Substitutions in a minibinder against a YgjP-like metallopeptidase domain

The target was a YgjP-like metallopeptidase domain-containing protein from Alphaproteobacteria.

Target sequence: MLDGWYREELRGAASALIERRQEQLGVHVQRFFTQRMKTKWGGSSPQRGTIRLNLELAKKDIECLDYVILHELAHFIAPDHSEGFIVLLDQHMPNWRQVKKHLNDLPLGEWPAQA

Starting binder sequence: MSKRERIVLDYKVAKAEIFFKFMQLLSKAKSDKEAYEILEEAKKEFRELAKETLKKLEKLAKEE

Computed backbone of the complex, before any changes:
Amino acid sequence: MLDGWYREELRGAASALIERRQEQLGVHVQRFFTQRMKTKWGGSSPQRGTIRLNLELAKKDIECLDYVILHELAHFIAPDHSEGFIVLLDQHMPNWRQVKKHLNDLPLGEWPAQA
Amino acid sequence: MSKRERIVLDYKVAKAEIFFKFMQLLSKAKSDKEAYEILEEAKKEFRELAKETLKKLEKLAKEE
């Protein structure tokens, strides 16, 4: 009921933000999925062109959703947590460190997610 | 991306921003009166966004 509405609105917001971010970064997202995840805010498979987003992001500020999307799309371009990855985040979301901290201050289940 | 597609994308992003803003405000509302006022402001913002978007699309259609 309320959970279904959050799922629907999250999917719409994610689709729009992915479309904008993929254009900015010059990457192509083939498909994305919204699903409940116990230990991660998101995930990606650059080879398949896919992104996964945690349903719990519907309960956060939209900047949190935008950050997770940007983070997963950056993996299409740069290895995890490399200098190039950090430059991309700094370039496209200068406040990403504060957004990441805010996202992790309200923990996800039993295991805190790391960037 | 065409000009029309850009206008539609900007609308979708702005709509999502409004939705998330008001859901956060509603989660913090401390009375039914406050929740009602928040929802009335949300309706106004969605209506204004729709009007702005329609104006852009109408202007584009005339210019072809």
């Amino acid at each position: 009921m309320l959970d279904g509405w959050y799922r629907e609105e999250l999917r719409g917001a994610a689709s729009a933000l992915i479309e904008r971010r993929q254009e900015q970064l010059g990457v192509h997202v083939q498909r994305f999925f919204t699903q409940r995840m116990k230990t991660k805010w998101g995930g990606s498979s650059p080879q398949r062109g896919t992104i996964r987003l945690n349903l719990e992001l519907a309960k956060k500020d939209i900047e949190c959703l935008d950050y997770v999307i940007l983070h997963e799309l950056a993996h299409f371009i740069a290895p995890d947590h490399s200098e190039g990855f950090i430059v991309l985040l700094d370039q496209h979301m200068p406040n990403w460190r504060q957004v990441k901290k805010h996202l992790n201050d309200l923990p996800l289940g039993e295991w805190p997610a790391q960037a | 991306m065409s000009k029309r597609e850009r206008i539609v994308l900007d609308y979708k992003v702005a709509k999502a921003e409004i939705f998330f803003k008001f859901m956060q405000l509603l989660s913090k509302a401390k009375s039914d009166k406050e929740a009602y006022e928040i929802l009335e402001e949300a309706k106004k913002e969605f209506r204004e966004l729709a009007k702005e978007t329609l104006k852009k699309l109408e202007k584009l259609a005339k210019e072809e």

All structures and binding effects described here were computed, and none was measured.

1. The first variant combined M1→K, in the binder's terminal loop, with V13→K, in its first helix. M1 had grazed target E19 and E23, while V13 had rested against target A16 and R20. Predicted binding was much weaker than for the starting design. No reliable pose emerged, but a lysine at position 13 may have been repelled by target R20. The starting design was kept.

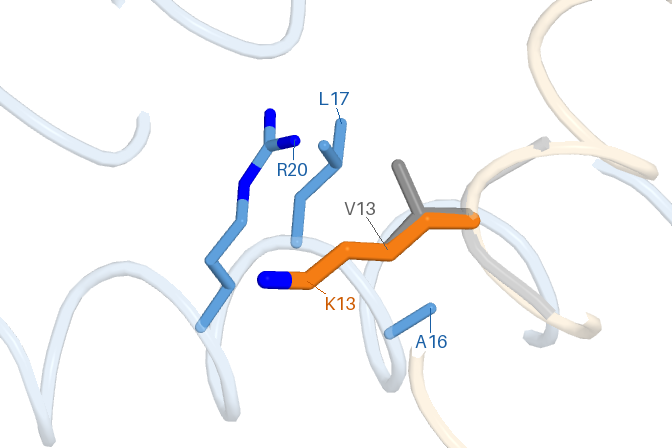
V13→K near target A16, L17 and R20 in superimposed designs, with the old side chain gray, the new one orange and target residues blue. These views use one predicted model apiece and draw its polar contacts as dashes; the text counts only contacts that most of the models share.

2. L9→I and F20→Y both lay in the binder's first helix, as did every later substitution outside position 1. L9 had touched target A16, E19 and R20, and F20 had sat among target A13, A58, I62 and L65. The pair was predicted to destabilize the complex and was dropped. The binder's placement was uncertain, though tyrosine's hydroxyl would plausibly be costly in such nonpolar surroundings.

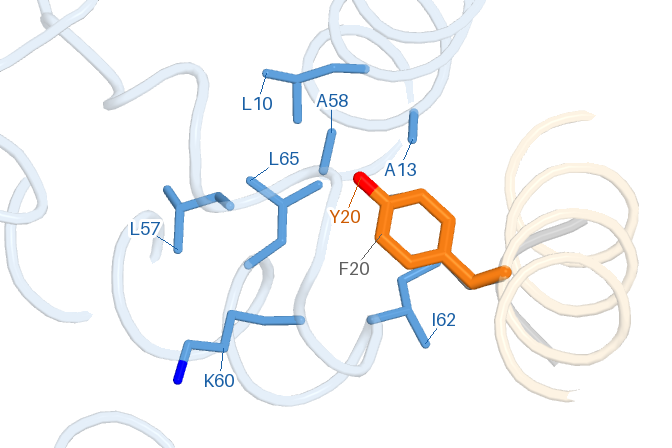
F20→Y with target L10, A13, L57, A58, K60, I62 and L65.

3. L9→Y replaced the leucine lying across target A16, E19 and R20, and F19→Q removed a ring packed against target W5 and E9. This variant was expected to be a weaker binder and was set aside. It adopted a different pose, in which Q19 hydrogen-bonded to target E9 and Y9 found no lasting contact. One new hydrogen bond apparently did not repay the lost packing.

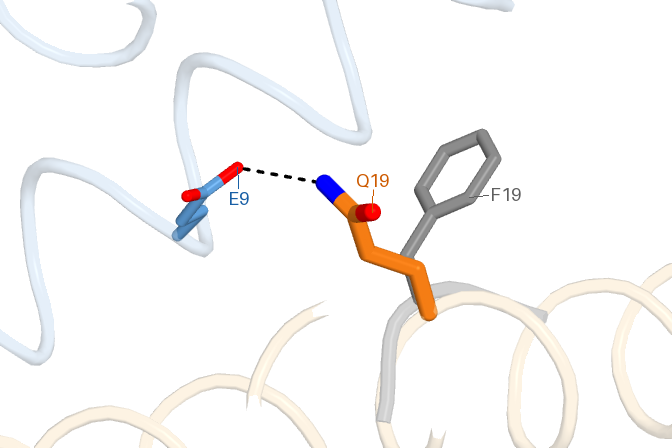
F19→Q beside target E9, with the two binders superimposed.

4. M23→W and Q24→Y put aromatic rings at neighboring positions. M23 had leaned on target W5 and Y6, and Q24 had hydrogen-bonded to the backbone of target K59 and K60. The modelled interaction got weaker, so neither was retained. W23 kept methionine's partners, but Y24 made no consistent contact, suggesting that tyrosine could not replace the glutamine amide at this target loop.

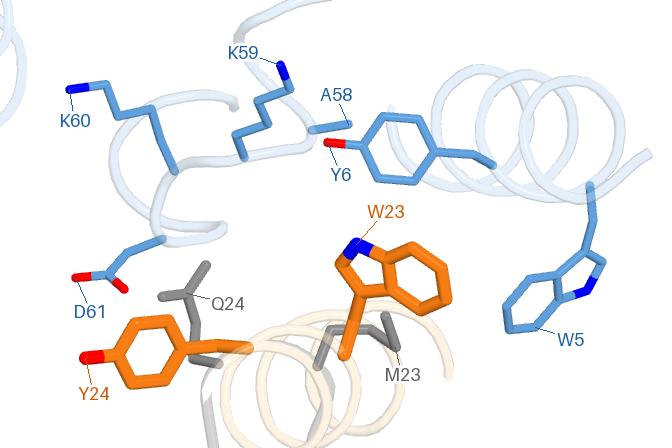
M23→W and Q24→Y with target W5, Y6, A58, K59, K60 and D61.

5. L9→M changed the side chain covering target A16, E19 and R20, while E17→D shortened one that had touched target I62. Predicted binding fell far below that of the starting design, which stayed in place. There was no dependable pose to explain the loss, although aspartate has less reach than glutamate and is less favorable in a helix.

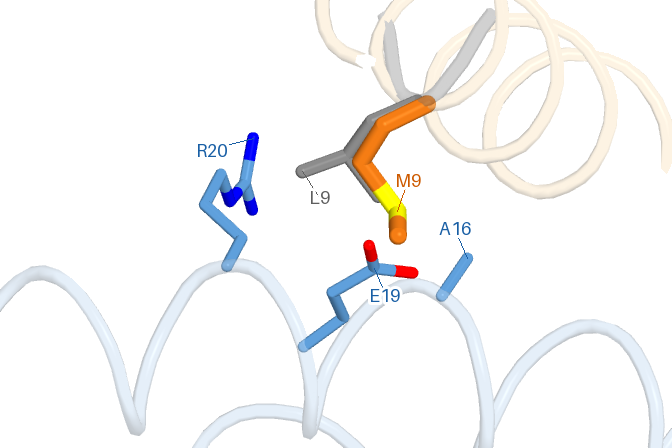
L9→M near target A16, E19 and R20 in superimposed designs.

6. F20→Y and Q24→Y were next paired, altering the ring among target A13, A58, I62 and L65 and the amide bonded to the target's K59–K60 backbone. The variant was predicted to destabilize the complex and was discarded. Its pose was unresolved. Each substitution had already appeared in a variant with weaker predicted binding, but neither had been tested alone.

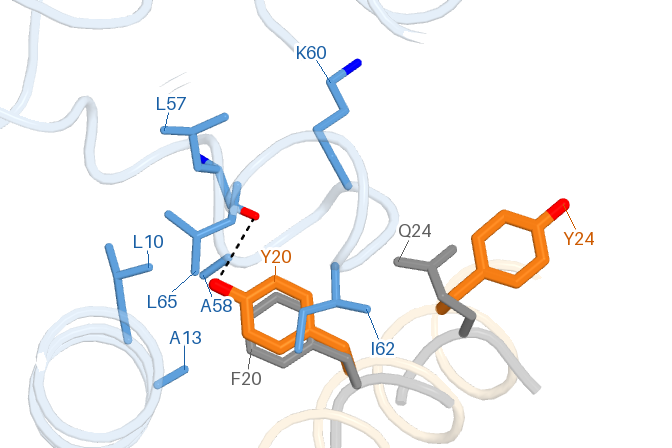
F20→Y and Q24→Y, with target L10, A13, L57, A58, K60, I62 and L65 drawn.

7. L9→K and F19→D placed charges where leucine had met target A16, E19 and R20 and phenylalanine had met target W5 and E9. A weaker binder was expected, and the starting design again stood. The model gave no trustworthy arrangement. Repulsion between D19 and target E9 was one possible cause.

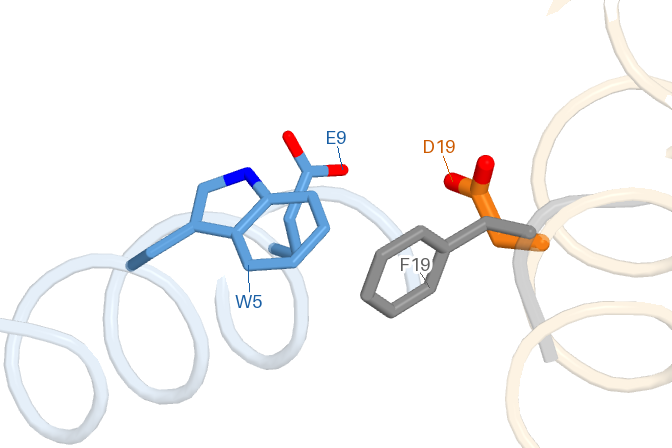
F19→D near target W5 and E9 in superimposed designs.

8. F19→K replaced the ring against target W5 and E9, and S27→D replaced a serine with no regular target partner. Predicted binding was much stronger, making this the best design so far. K19 lay against target E9, while D27 touched target M1 and Y6 and hydrogen-bonded to Y6. Binder E17 gained a salt bridge to target R20, and binder F20 and M23 reached target L10 and E9, respectively. Binder L9 lost target A16, and Q24 lost its bond to target K59. A positive charge near E9 and a new anchor at Y6 could both have helped.

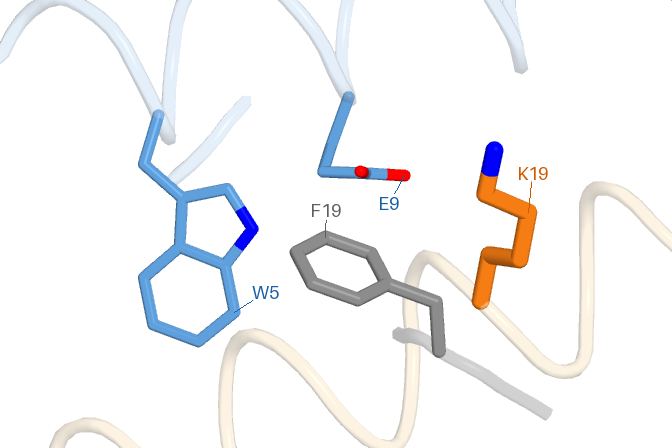
F19→K with target W5 and E9.

9. K12→T removed a lysine salt-bridged to target E19, and D27→L replaced the aspartate that touched target M1 and hydrogen-bonded to Y6. The modelled interaction got weaker, leaving variant 8 as the best design so far. T12 only brushed target A16, and L27 settled against target W5 and Y6. The added nonpolar contact seemed insufficient to offset two lost polar interactions.

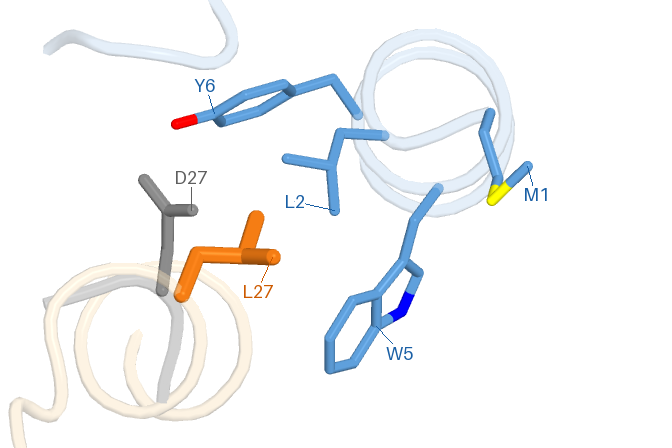
D27→L with target M1, L2, W5 and Y6.

10. E17→K reversed the charge of a residue that bridged to target R20 and touched I62. Alongside it, M23→P replaced the methionine against target W5, Y6 and E9. Together they were predicted to stabilize the complex, and both were carried forward. P23 kept all three partners, while K17 still touched target I62 but put a like charge near R20. Binder K19 formed a salt bridge with target E9, and Q24 gained packing against target Y6 and K59. Proline usually strains a helix, but here its compact ring may have let neighboring residues fit more closely.

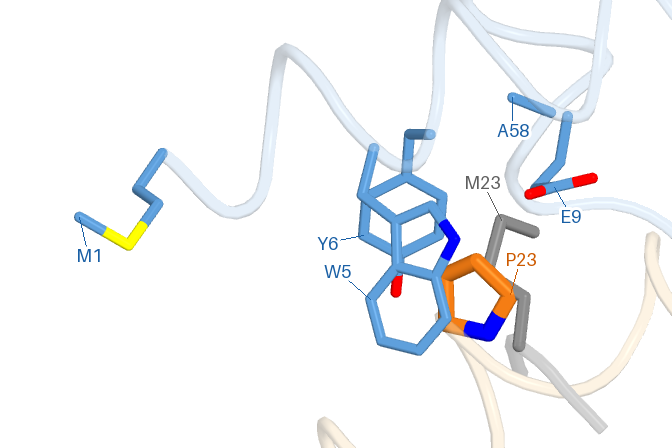
M23→P with target M1, W5, Y6, E9 and A58.

11. M1→N changed the terminal residue resting on target E23, and F20→M changed the ring surrounded by target L10, A13, A58, I62 and L65. The result was expected to be a much weaker binder than variant 10, which was retained. No clear pose was obtained. Flexible methionine may have filled this hydrophobic pocket less well than a broad, rigid ring.

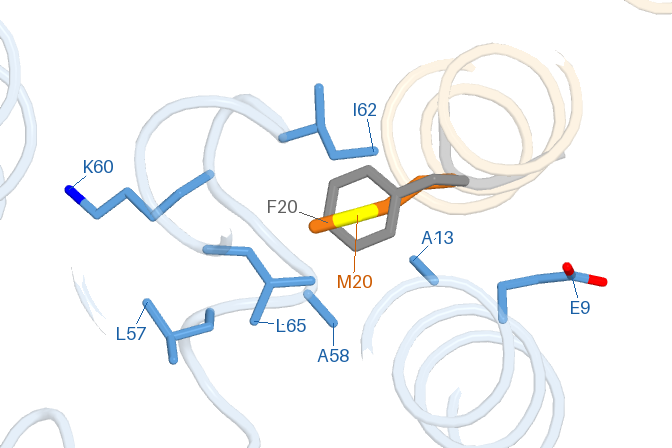
F20→M with target E9, A13, L57, A58, K60, I62 and L65.

12. L9→F enlarged the side chain against target E19 and R20, while F20→A cut the pocket residue by target L10, A13, A58, I62 and L65 down to a methyl group. Predicted binding was far weaker, and the pair was rejected. The binder took another pose, with neither new residue holding a contact. Emptying the pocket probably removed an anchor, though F9 may also have contributed.

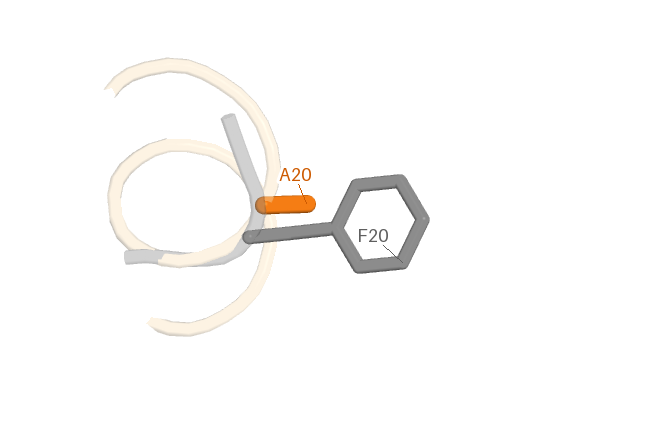
F20→A, with the two binders superimposed.

13. K17→I replaced the lysine that touched target I62 close to R20, and F22→E replaced a ring that only skimmed target W5. The modelled interaction got stronger, and this became the best design so far. I17 kept the I62 contact without the opposing positive charge, and E22 packed against target W5. Relief of repulsion and a nonpolar partner for I62 offered a likely explanation, but the share due to E22 was unknown.

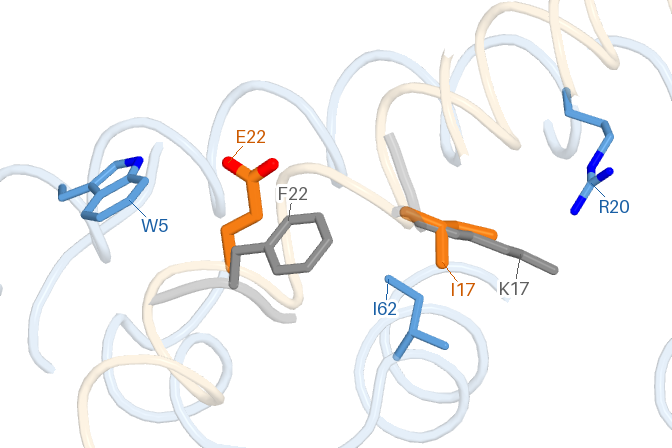
K17→I and F22→E with target W5, R20 and I62.

14. L9→V shortened the leucine against target E19 and R20. Q24→R replaced a glutamine that packed on target Y6 and K59 and hydrogen-bonded to the backbone of A58 and K60. These substitutions were predicted to destabilize the complex greatly and were not kept. V9 retained both partners, but R24 held only Y6, and binder K19 lost target E9. Arginine probably suited neither the backbone geometry nor the nearby target lysines.

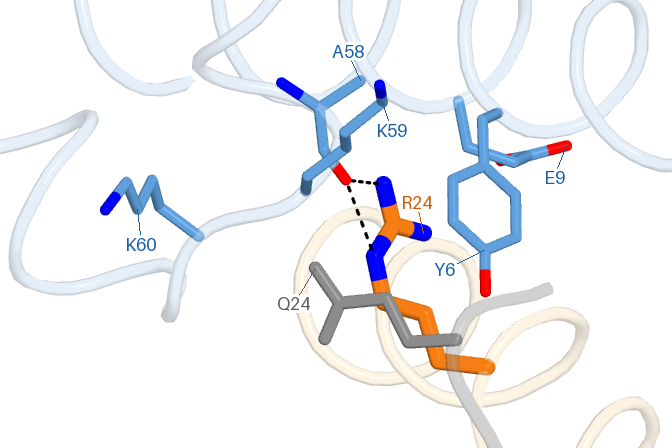
Q24→R with target Y6, E9, A58, K59 and K60.

15. L9→D introduced an acid where leucine had met target E19 and R20, and K19→H replaced the lysine against target E9. Predicted binding was much weaker, so variant 13 remained the best design so far. With no reliable pose, the cause was uncertain. Aspartate could have repelled target E19, and mostly neutral histidine would complement E9 less well than lysine.

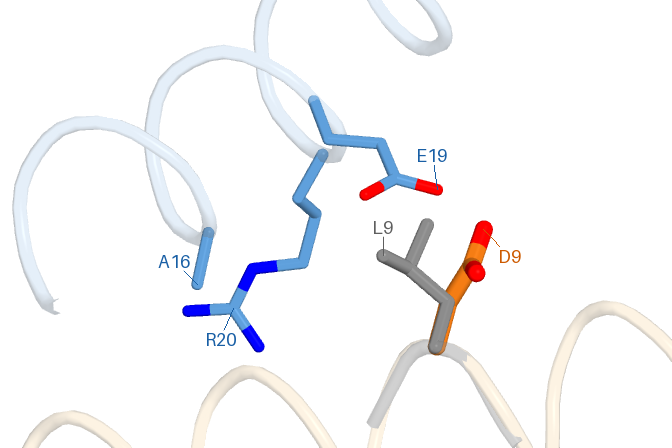
L9→D near target A16, E19 and R20 in superimposed designs.

16. F20→L altered the residue enclosed by target L10, A13, A58, I62 and L65, and P23→A altered the one against target W5, Y6 and E9. This variant was expected to be a far weaker binder and was dropped. A23 kept proline's partners, but L20 reached only target E9 and A13. Binder K12 lost its salt bridge to target E19, while E22 and Q24 lost packing on target W5 and K59, respectively. Leucine apparently could not span the pocket, which may have loosened the wider interface.

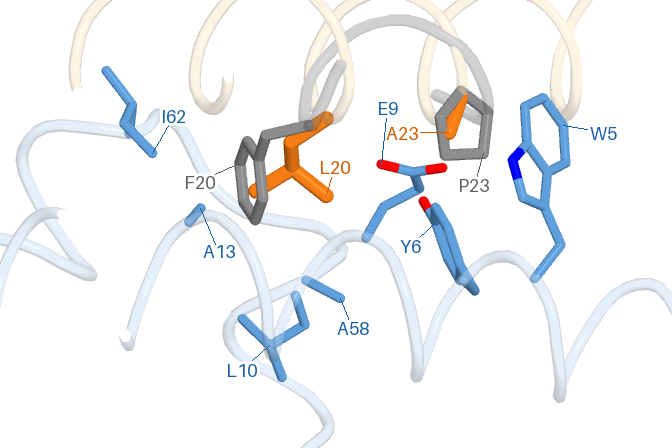
F20→L and P23→A with target W5, Y6, E9, L10, A13, A58 and I62.

17. K19→R exchanged one basic residue for another at target E9. Q24→M removed the amide bonded to the backbone of target A58 and K60, beside Y6 and K59. The modelled interaction got weaker, and neither substitution was adopted. R19 formed a salt bridge with E9, and M24 preserved the Y6 and K59 packing but not the hydrogen bonds. Those bonds seemed to matter more than the added bridge.

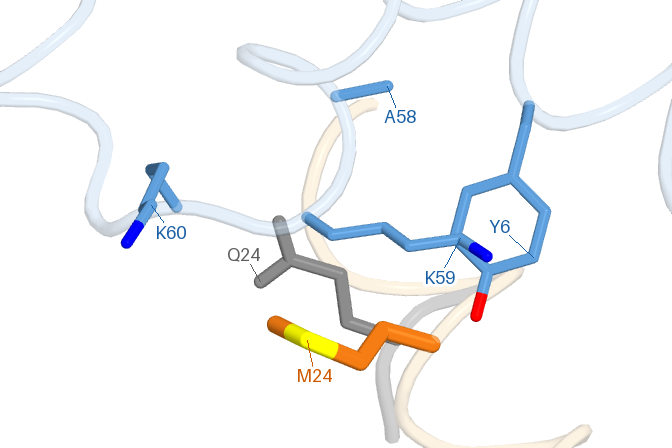
Q24→M with target Y6, A58, K59 and K60.

18. L9→I reshaped the side chain against target E19 and R20, and P23→G removed the ring against target W5, Y6 and E9. The pair was predicted to destabilize the complex severely and was set aside. I9 kept both contacts, whereas G23 only grazed E9. Binder D27 gained target W5, but K19, E22 and Q24 lost packing on target E9, W5 and Y6, respectively. Glycine likely left a gap and made the helix more flexible.

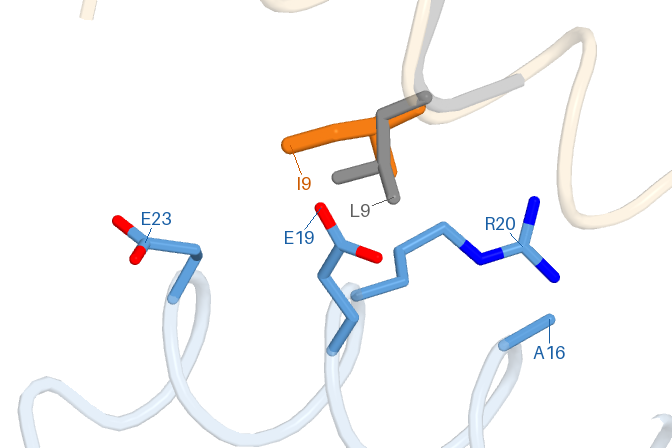
L9→I with target A16, E19, R20 and E23.

19. P23→D put an acid at the position facing target W5, Y6 and E9, and L26→A trimmed a leucine resting on target W5. Predicted binding was much weaker, and both were discarded. D23 touched only E9, bringing two negative charges together, and A26 no longer held a contact. Binder K19, F20 and E22 lost packing on target E9, L10 and W5, respectively. Repulsion and reduced cover of W5 were both plausible causes.

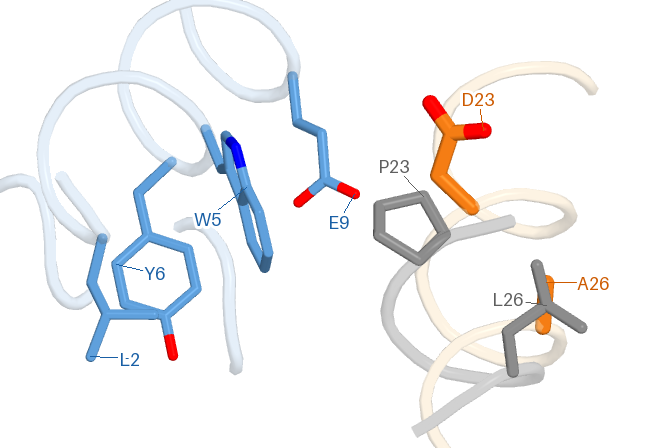
P23→D and L26→A with target L2, W5, Y6 and E9.

Variant 13 was the best design overall, differing from the start by E17→I, F19→K, F22→E, M23→P and S27→D. Its predicted binding was much stronger than the starting design's, and its interface was modelled with confidence.

Final binder sequence: MSKRERIVLDYKVAKAIIKFKEPQLLDKAKSDKEAYEILEEAKKEFRELAKETLKKLEKLAKEE

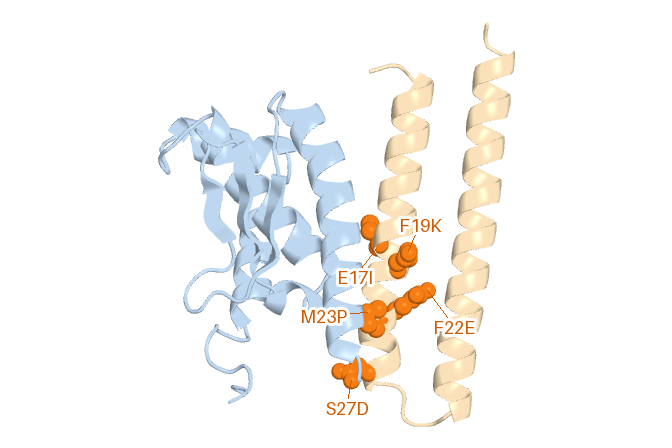
The final complex, with the target pale blue, the binder pale orange and side chains that differ from the start as orange spheres.

Because substitutions always came in pairs, the preferences of individual positions remain inferences. The predictions favored one binder helix anchored by F20 in the pocket formed by target L10, A13, A58, I62 and L65, flanked by nonpolar A16 and I17 against target A13 and I62. Toward one end, they favored Q24 for hydrogen bonds to the target's A58 and K60 backbone, and D27 for a hydrogen bond to target Y6. Compact P23 suited target W5, Y6 and E9, with E22 and L26 also covering W5 and positive K19 beside E9. Toward the other end, the favored design placed aliphatic L9 against target E19 and R20 and V13 against target A16 and R20, with salt bridges from D10 to target R20 and K12 to target E19.

The predictions argued against replacing F20, even with tyrosine, and against giving up the hydrogen bonds of Q24 or D27. They also disfavored glycine at position 23 and acids at positions 19 or 23, next to target E9, and they leaned toward isoleucine over lysine at position 17, near target R20. No variant that replaced binder L9 improved predicted binding, though a second substitution could always have been responsible.